The surface our binder covers is a stretch of largely hydrophobic strand and the helices beside it, where polar side chains offer hydrogen bonds. It belongs to a glutaredoxin domain-containing protein from Rhabditida, and the binder is a nanobody. Every structure and outcome here is a model's prediction, and none is an experimental finding.

Here is the target: MNGGYMGVARQNGGYGYSYRSYIERQSRRYPVMIYTLVQCVPCNRAKHLLATTYPDVPSHYLELVGVEDWQRQLQADLHQMTGQVTFPYIFVCGDFIGGASNLFEMHKSGQLRQVLNNCMPRQ

And here is the starting nanobody: QVQLVESGGGLVQPGGRLRLSCAASGFLFIFYSVQWYRQSPGTERELVAAIRALSGATDYGDSVKGRFTISRDNAKTTVYLEMNSLKPEDTATYYCSATLARLTYWGRGTQVTVSS

The predicted pose of the binder on its target:
């Protein structure tokens, strides 16, 4: 999960693990990367929009249960990196675009199709 | 409709200063990184300054470092370029661009002319 030595620089009593490198790497690996929480209505709305209206766009998500230490640290890093405290965290081509409300706002304005098209390989 | 409108250009003497503005509308500005580019006739477009979304981290071209400052006001959906100690080689059309996930919007540009 963590890739680099600096990403786990807590080896002997520094701060806890950092998932910043993991988050950056995963967010660039997939056209859409979503961090979600179980039983999260906005998360399900976002997934539903992408699955039904943007099926041509590959998306990947990591769903958290929220009880394990690594999950709490991952959420803390997401909060620190984005300034957002709530799920979902949505990334497109490595760029943060907010949560469910931001996704729907971009969808209604037509911006989301433009953003996703530019993120995808040519057909 | 998406708009990026540059303003604040003009004629200024060497050593002078100008402040360019890039006013944005029609998109979720806070998630876009913003850049200033410039281009003189017969040259390639050159990155002048950039400011990232969220972190606000900045970067500058070597020729303007220390003289130009980029900043953003998310509440006003506006990016600024403070240009100090202007030189004749800073003469160019300055363009604002906004980028999210490889999608880039461009402004029309504003002319800056540094001449006696």
């Amino acid at each position: 999960m963590n890739g680099g030595y600096m990403g786990v620089a807590r080896q002997n009593g520094g701060y806890g693990y950092s998932y910043r490198s993991y988050i950056e790497r995963q967010s660039r690996r997939y056209p859409v990367m979503i961090y979600t929480l179980v039983q999260c209505v906005p998360c399900n709305r976002a997934k539903h929009l992408l699955a039904t209206t943007y099926p041509d766009v590959p998306s990947h998500y990591l769903e958290l249960v929220g009880v394990e230490d690594w999950q709490r640290q991952l959420q803390a890093d997401l909060h620190q990196m984005t300034g957002q405290v709530t799920f979902p965290y949505i990334f497109v081509c490595g760029d943060f675009i907010g949560g469910a409300s931001n996704l729907f706002e971009m969808h209604k304005s037509g911006q989301l199709r433009q953003v996703l098209n530019n993120c995808m390989p040519r057909q | 409709q998406v708009q990026l409108v540059e303003s604040g250009g003009g004629l200024v003497q060497p050593g002078g200063r100008l402040r360019l503005s890039c006013a944005a509308s029609g998109f979720l500005f806070i998630f876009y990184s913003v850049q200033w580019y410039r281009q003189s006739p017969g040259t390639e477009r050159e990155l002048v300054a950039a400011i990232r979304a969220l972190s606000g981290a900045t970067d500058y071209g070597d020729s303007v470092k220390g003289r130009f400052t980029i900043s953003r006001d998310n509440a006003k959906t506006t990016v600024y370029l403070e240009m100090n100690s202007l030189k004749p080689e800073d003469t160019a059309t300055y363009y604002c661009s906004a980028t999210l996930a490889r999608l880039t919007y461009w402004g029309r540009g504003t002319q800056v002319t540094v001449s006696s």

Numbering runs sequentially along each chain, with no antibody scheme. From CDR1, Leu28 lies against a target helix, while Phe31 covers the target's Phe96, Ile97, Gly98 and Asn102. From CDR2, Leu54 also meets target Phe96. CDR3 spans strand and helix with Leu100, Ala101, Arg102, Leu103 and Tyr105. Each substitution is made in the best nanobody so far, which we call the incumbent.

## Design 1: Arg102 to Asp

We begin with the Arg102 to Asp mutant, and predicted binding is greatly diminished. In CDR3, arginine rests against the target's Asn118; with aspartate, the nanobody cannot be placed reliably. Lost reach or reversed charge could be responsible.

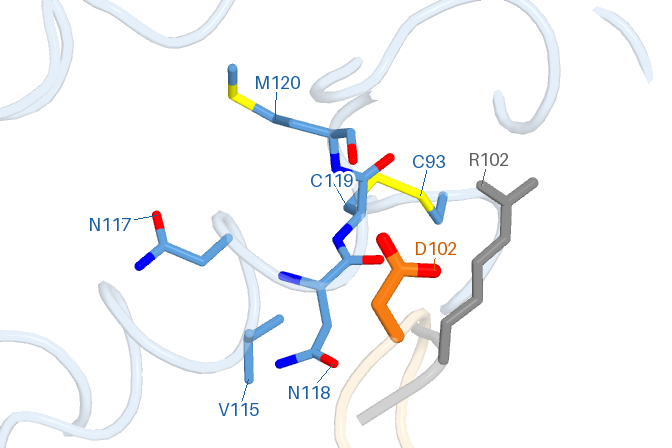
Arg102 to Asp, overlaid on the earlier pose, with the old side chain gray, the new one orange, and target residues including Cys93 and Asn118 blue. Here and below, any dashes link polar atoms that lie close in one sampled model; a bond that most other predictions lack is treated as absent in the text.

## Design 2: Ala101 to Phe

For the Ala101 to Phe variant, computed affinity declines steeply. This CDR3 alanine touches target Val92 and makes a backbone hydrogen bond to target Asp95. Phenylalanine yields no trustworthy complex, perhaps because a ring cannot fit where the backbone comes so close.

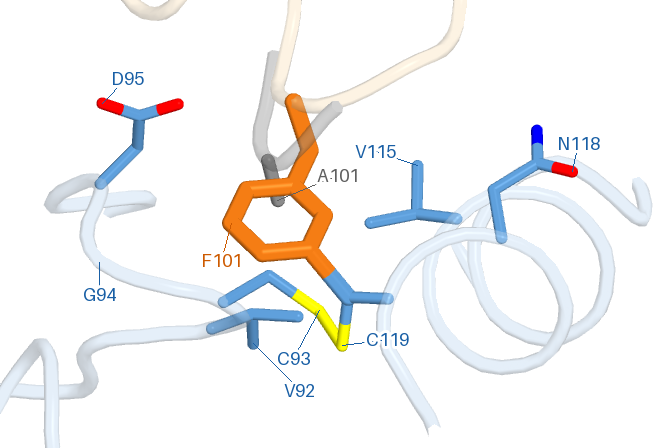
Ala101 to Phe, beside the target's Val92, Cys93 and Asp95.

## Design 3: Leu28 to Ile

With Leu28 to Ile, the nanobody likely ranks above the incumbent as a binder. This CDR1 residue stays against the target's Glu105 and Met106 but gives up a backbone hydrogen bond to target Gln111. Isoleucine's shape may suit the helix better, though the contacts alone don't explain the gain. We carry Ile28 forward.

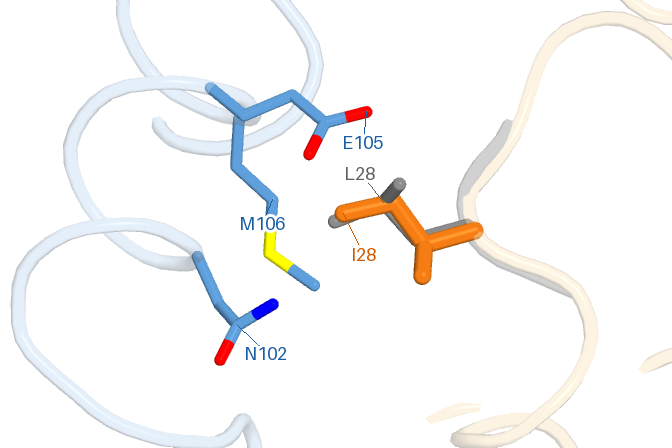
Leu28 to Ile, with the target's Asn102, Glu105 and Met106.

## Design 4: Ala53 to Pro and Leu103 to Thr

Modelling Ala53 to Pro together with Leu103 to Thr places the design above the incumbent. Position 53, in CDR2, has no lasting target contact either way. In CDR3, leucine lies against the target's Gln114, Val115 and Asn118; threonine keeps Gln114, leaves Val115 and hydrogen-bonds to Asn118. Meanwhile, binder Ala101 picks up target Cys93, and binder Phe31 loses a contact with target Met106.

The hydrogen bond is a tempting explanation, but this design alone cannot separate the substitutions. Both go forward.

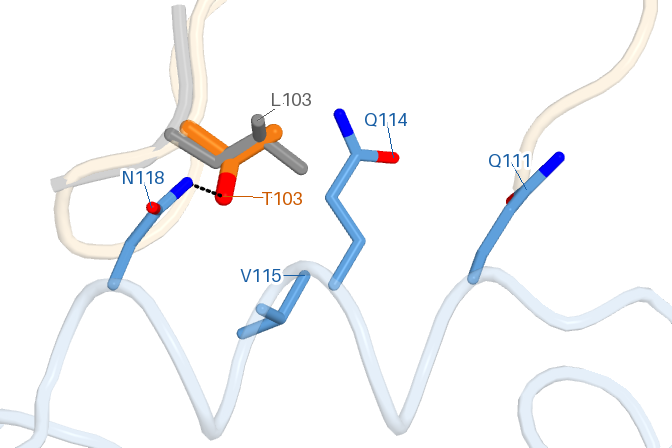
Leu103 to Thr, with the target's Gln114, Val115 and Asn118.

## Design 5: Ile28 to Ala

Carrying Ile28 to Ala, the nanobody is predicted to bind more weakly than the incumbent. Isoleucine now sits against the target's Asn102, Glu105 and Met106, while alanine holds none of them steadily. A methyl group is presumably too short to reach.

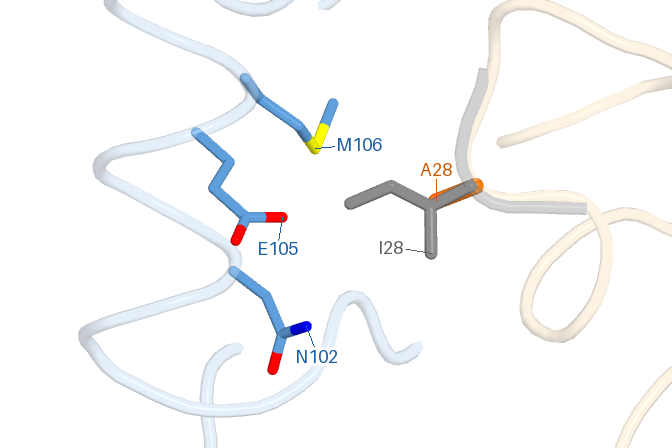
Ile28 to Ala, near the target's Asn102, Glu105 and Met106.

## Design 6: Arg102 to Tyr

In the Arg102 to Tyr mutant, modelled binding is sharply diminished. Arginine leans on target Asn118, whereas tyrosine leaves the binding arrangement uncertain. A rigid, neutral ring may be a poor stand-in for a flexible, positive chain.

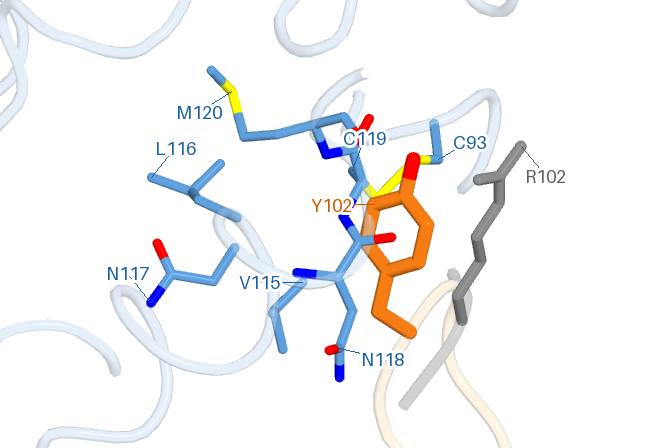
Arg102 to Tyr, superimposed on the earlier pose near the target's Cys93, Asn118 and Cys119.

## Design 7: Arg102 to Tyr and Tyr105 to His

For the variant combining Arg102 to Tyr and Tyr105 to His, predicted affinity falls a long way. In the incumbent, Arg102 touches target Asn118 and Tyr105 hydrogen-bonds to target Gln114; the variant gives no dependable complex. Since Tyr102 does that alone, we learn little about the histidine.

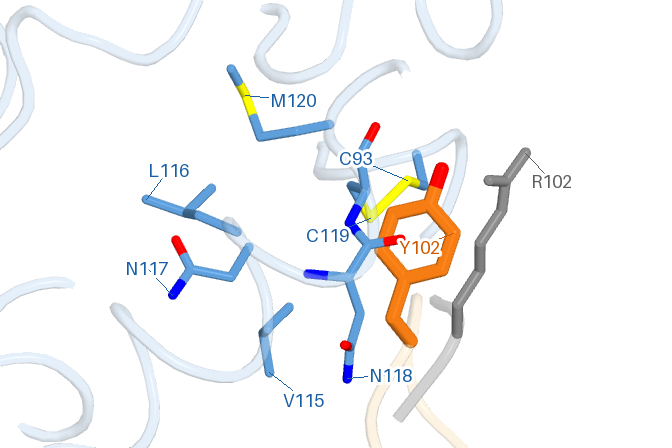
Arg102 to Tyr in the double variant, overlaid on the earlier pose near the target's Cys93 and Asn118.

## Design 8: Ile28 to Val

With Ile28 to Val, the nanobody is expected to rank far below the incumbent. Valine keeps the target's Glu105 but loses its Asn102 and Met106, suggesting that isoleucine's extra carbon matters for reaching across the helix. The contacts don't explain why valine fares worse than the smaller alanine.

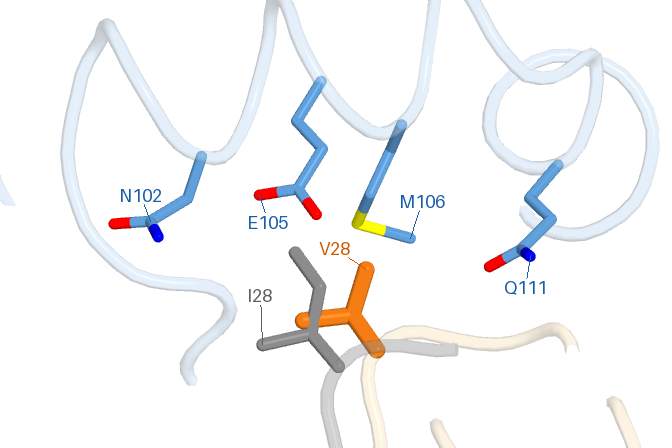
Ile28 to Val, with the target's Asn102, Glu105, Met106 and Gln111.

## Design 9: Thr103 to Leu

The prediction for Thr103 to Leu places it below the incumbent. Leucine again covers the target's Gln114, Val115 and Asn118, but the hydrogen bond to Asn118 goes, and binder Ala101 loses target Cys93. Because Pro53 stays, this reversal isolates position 103: threonine contributes in its own right, plausibly through its hydroxyl.

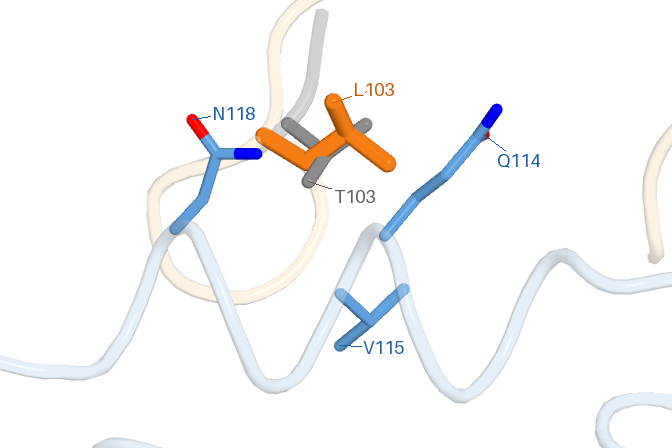
Thr103 to Leu, beside the target's Gln114, Val115 and Asn118.

## Design 10: Ser55 to Asp

Carrying Ser55 to Asp, the nanobody is predicted to bind more strongly than the incumbent. Neither residue at this CDR2 position consistently touches the target, so contacts offer no explanation. The added negative charge might act at a distance or influence the loop's shape. Asp55 joins the incumbent.

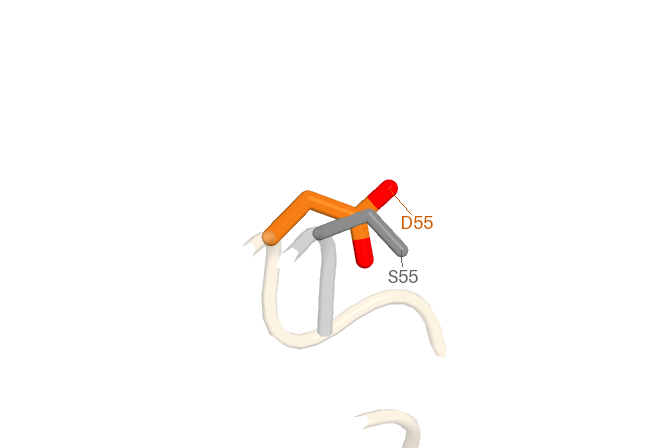
Ser55 to Asp, with no target residue near enough to be drawn.

## Design 11: Arg102 to Met

In the Arg102 to Met mutant, computed binding is diminished. Arginine by now touches the target's Cys93 as well as Asn118. Methionine meets target Cys119 instead, and binder Ala101 likewise trades Cys93 for Cys119. The setback is smaller than with aspartate or tyrosine, so a long, flexible chain may do part of arginine's job.

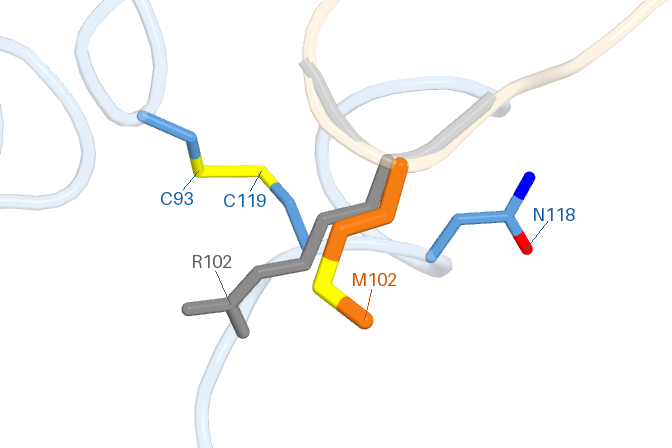
Arg102 to Met, with the target's Cys93, Asn118 and Cys119.

## Design 12: Phe31 to Asn

For the Phe31 to Asn variant, modelled affinity drops sharply. The CDR1 ring spreads over the target's Phe96, Ile97, Gly98 and Asn102, and with asparagine no convincing complex emerges. A small polar amide probably cannot cover this greasy stretch of strand.

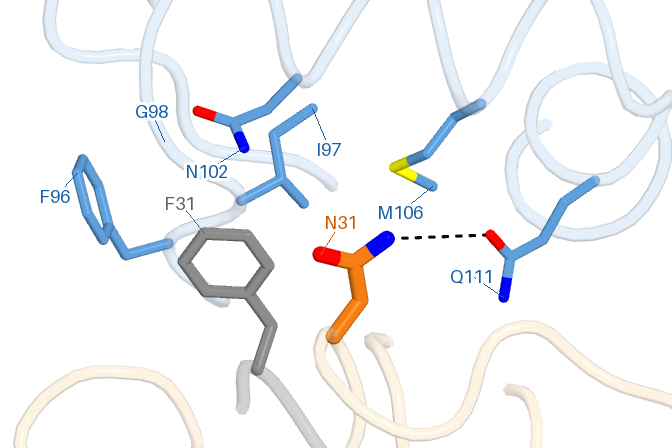
Phe31 to Asn, near the target's Phe96, Ile97, Gly98 and Asn102.

## Design 13: Ala101 to Met

With Ala101 to Met, the nanobody likely ranks far below the incumbent. Alanine nestles against the target's Val92 and Cys93, with its backbone hydrogen bond to Asp95; methionine leaves the nanobody's placement unresolved. Even a flexible side chain seems too large here.

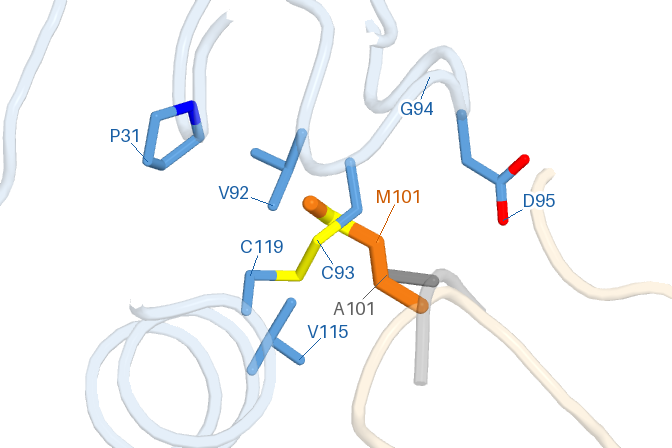
Ala101 to Met, overlaid on the earlier pose beside the target's Val92, Cys93 and Asp95.

## Design 14: Phe27 to Asp and Tyr32 to Ala

Modelling Phe27 to Asp with Tyr32 to Ala puts the design far below the incumbent. Both CDR1 rings only graze target Gln111, and neither replacement keeps a stable contact. Yet the nanobody shifts: its Gly26 loses a backbone hydrogen bond to target Gln111, Ile28 leaves target Glu105, and Leu100 leaves target Asp95. One or both rings may support the loop's shape, but we cannot say which substitution does the damage.

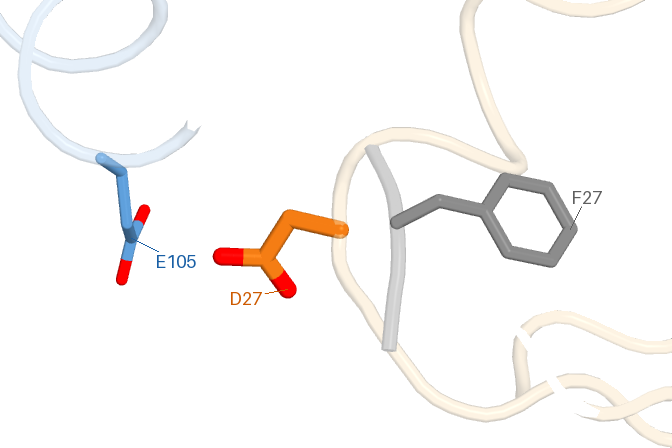
Phe27 to Asp near the target's Glu105, with the old binder superimposed on the new pose.

## Design 15: Thr103 to Ile

Carrying Thr103 to Ile, the nanobody is expected to be a much weaker binder. Threonine touches target Gln114 and hydrogen-bonds to target Asn118, while isoleucine produces no reliable docking. Leucine also lacks the hydroxyl and costs less, so extra bulk branching near the backbone may add to the penalty.

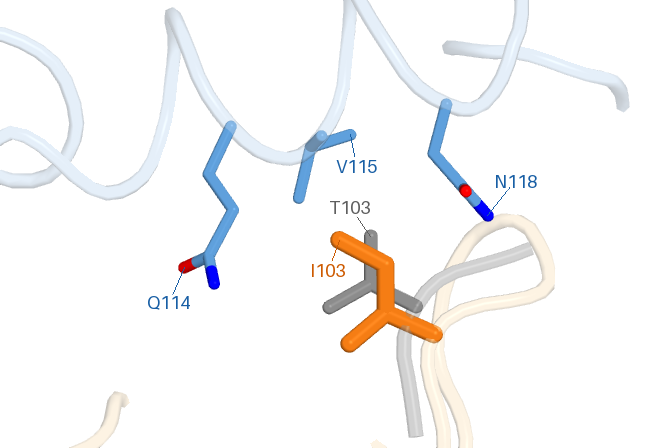
Thr103 to Ile, with the target's Gln114, Val115 and Asn118.

## Design 16: Leu100 to Ile

In the Leu100 to Ile mutant, predicted binding is greatly diminished. This CDR3 leucine rests on the target's Asp95 and Ile97, and its isomer cannot be positioned with confidence. Their size and hydrophobicity are alike, which points to shape. Notice that the same exchange is favored at binder position 28.

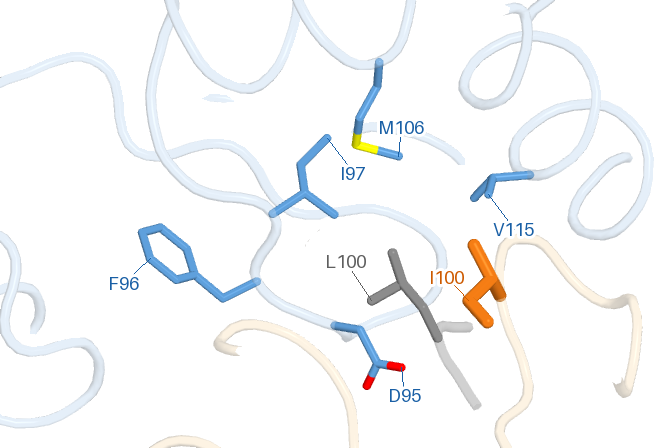
Leu100 to Ile, overlaid on the earlier pose beside the target's Asp95, Phe96 and Ile97.

## Design 17: Thr103 to Ser

For the Thr103 to Ser variant, computed affinity declines. Serine keeps the hydrogen bond to target Asn118 but touches target Val115 in place of Gln114. The hydroxyl is apparently only part of the story, with threonine's methyl group probably adding useful packing.

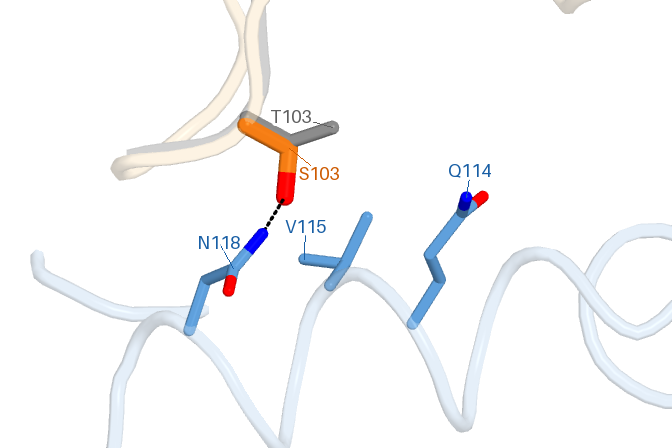
Thr103 to Ser, beside the target's Gln114, Val115 and Asn118.

## Design 18: Leu100 to Gly

With Leu100 to Gly, the nanobody likely ranks far below the incumbent. The side chain that meets the target's Asp95 and Ile97 is gone, and no clear binding arrangement remains. Glycine may both leave a gap and loosen CDR3.

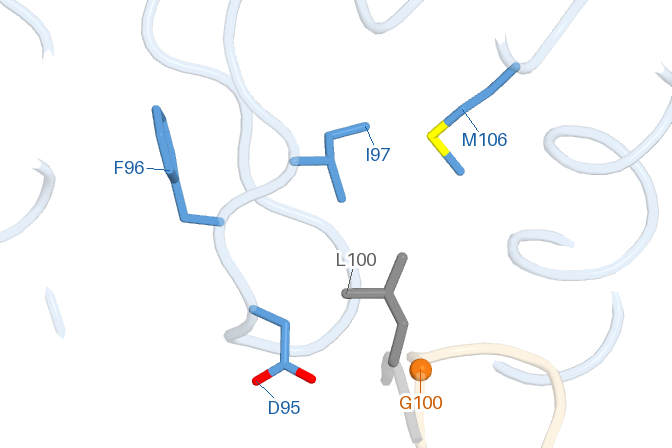
Leu100 to Gly, superimposed on the earlier pose near the target's Asp95 and Ile97.

## Design 19: Ala101 to Thr

The prediction for Ala101 to Thr places it far below the incumbent. Alanine fits against the target's Val92, Cys93 and Asp95, whereas threonine gives no dependable complex. Taken with phenylalanine and methionine, this suggests room for little more than a methyl group.

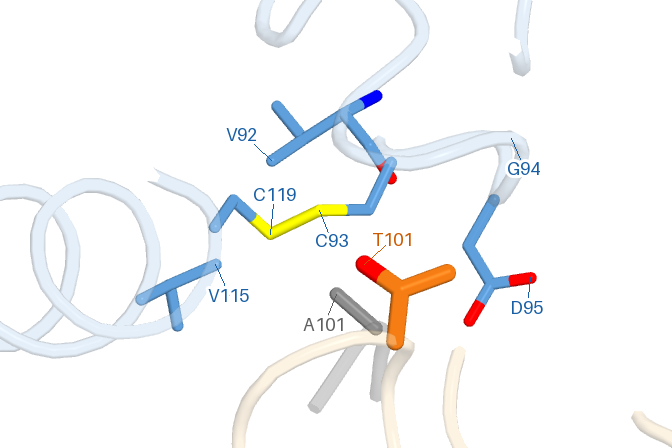
Ala101 to Thr, overlaid on the earlier pose beside the target's Val92, Cys93 and Asp95.

## What this target wants

The best nanobody is design 10, which carries Leu28 to Ile, Ala53 to Pro, Ser55 to Asp and Leu103 to Thr. It is predicted to bind far better than the start, though confidence in its modelled interface is moderate.

Here is its sequence: QVQLVESGGGLVQPGGRLRLSCAASGFIFIFYSVQWYRQSPGTERELVAAIRPLDGATDYGDSVKGRFTISRDNAKTTVYLEMNSLKPEDTATYYCSATLARTTYWGRGTQVTVSS

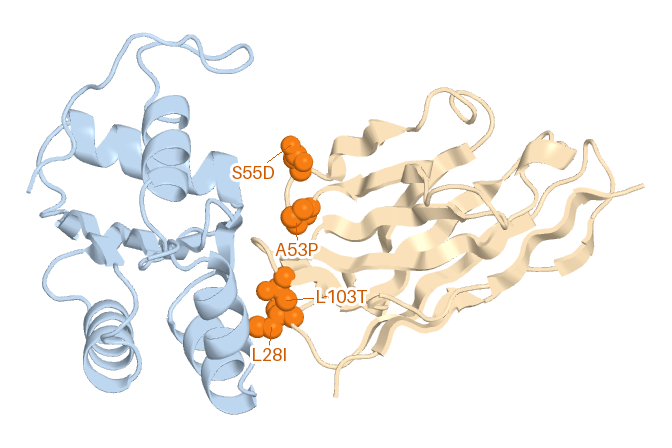
The whole final complex, with the target pale blue, the binder pale orange, and side chains that differ from the start as orange spheres.

Over the target's strands, the predictions favor closely fitted hydrophobic residues. They want the binder's Phe31 across target Phe96 to Gly98, its Leu100 against target Asp95 and Ile97, and its small Ala101 beside target Val92 and Cys93.

Along the helices, they favor isoleucine at binder position 28, reaching target Asn102, Glu105 and Met106, and the long, positive Arg102 against target Asn118. At binder position 103 they prefer threonine, which combines packing with a hydrogen bond. Binder Leu54 and Tyr105 also make contact, but neither is tested alone. Away from direct contact, the binder's Asp55 is favored, while Pro53's own contribution is unknown.

The predictions argue against enlarging the binder's Ala101, shortening Ile28, reshaping or removing the Leu100 side chain, and replacing Phe31 with a small polar residue. They also disfavor an acid or a ring at 102, a larger hydrophobic residue at 103, and stripping the rings from Phe27 and Tyr32 together, however lightly those touch the target.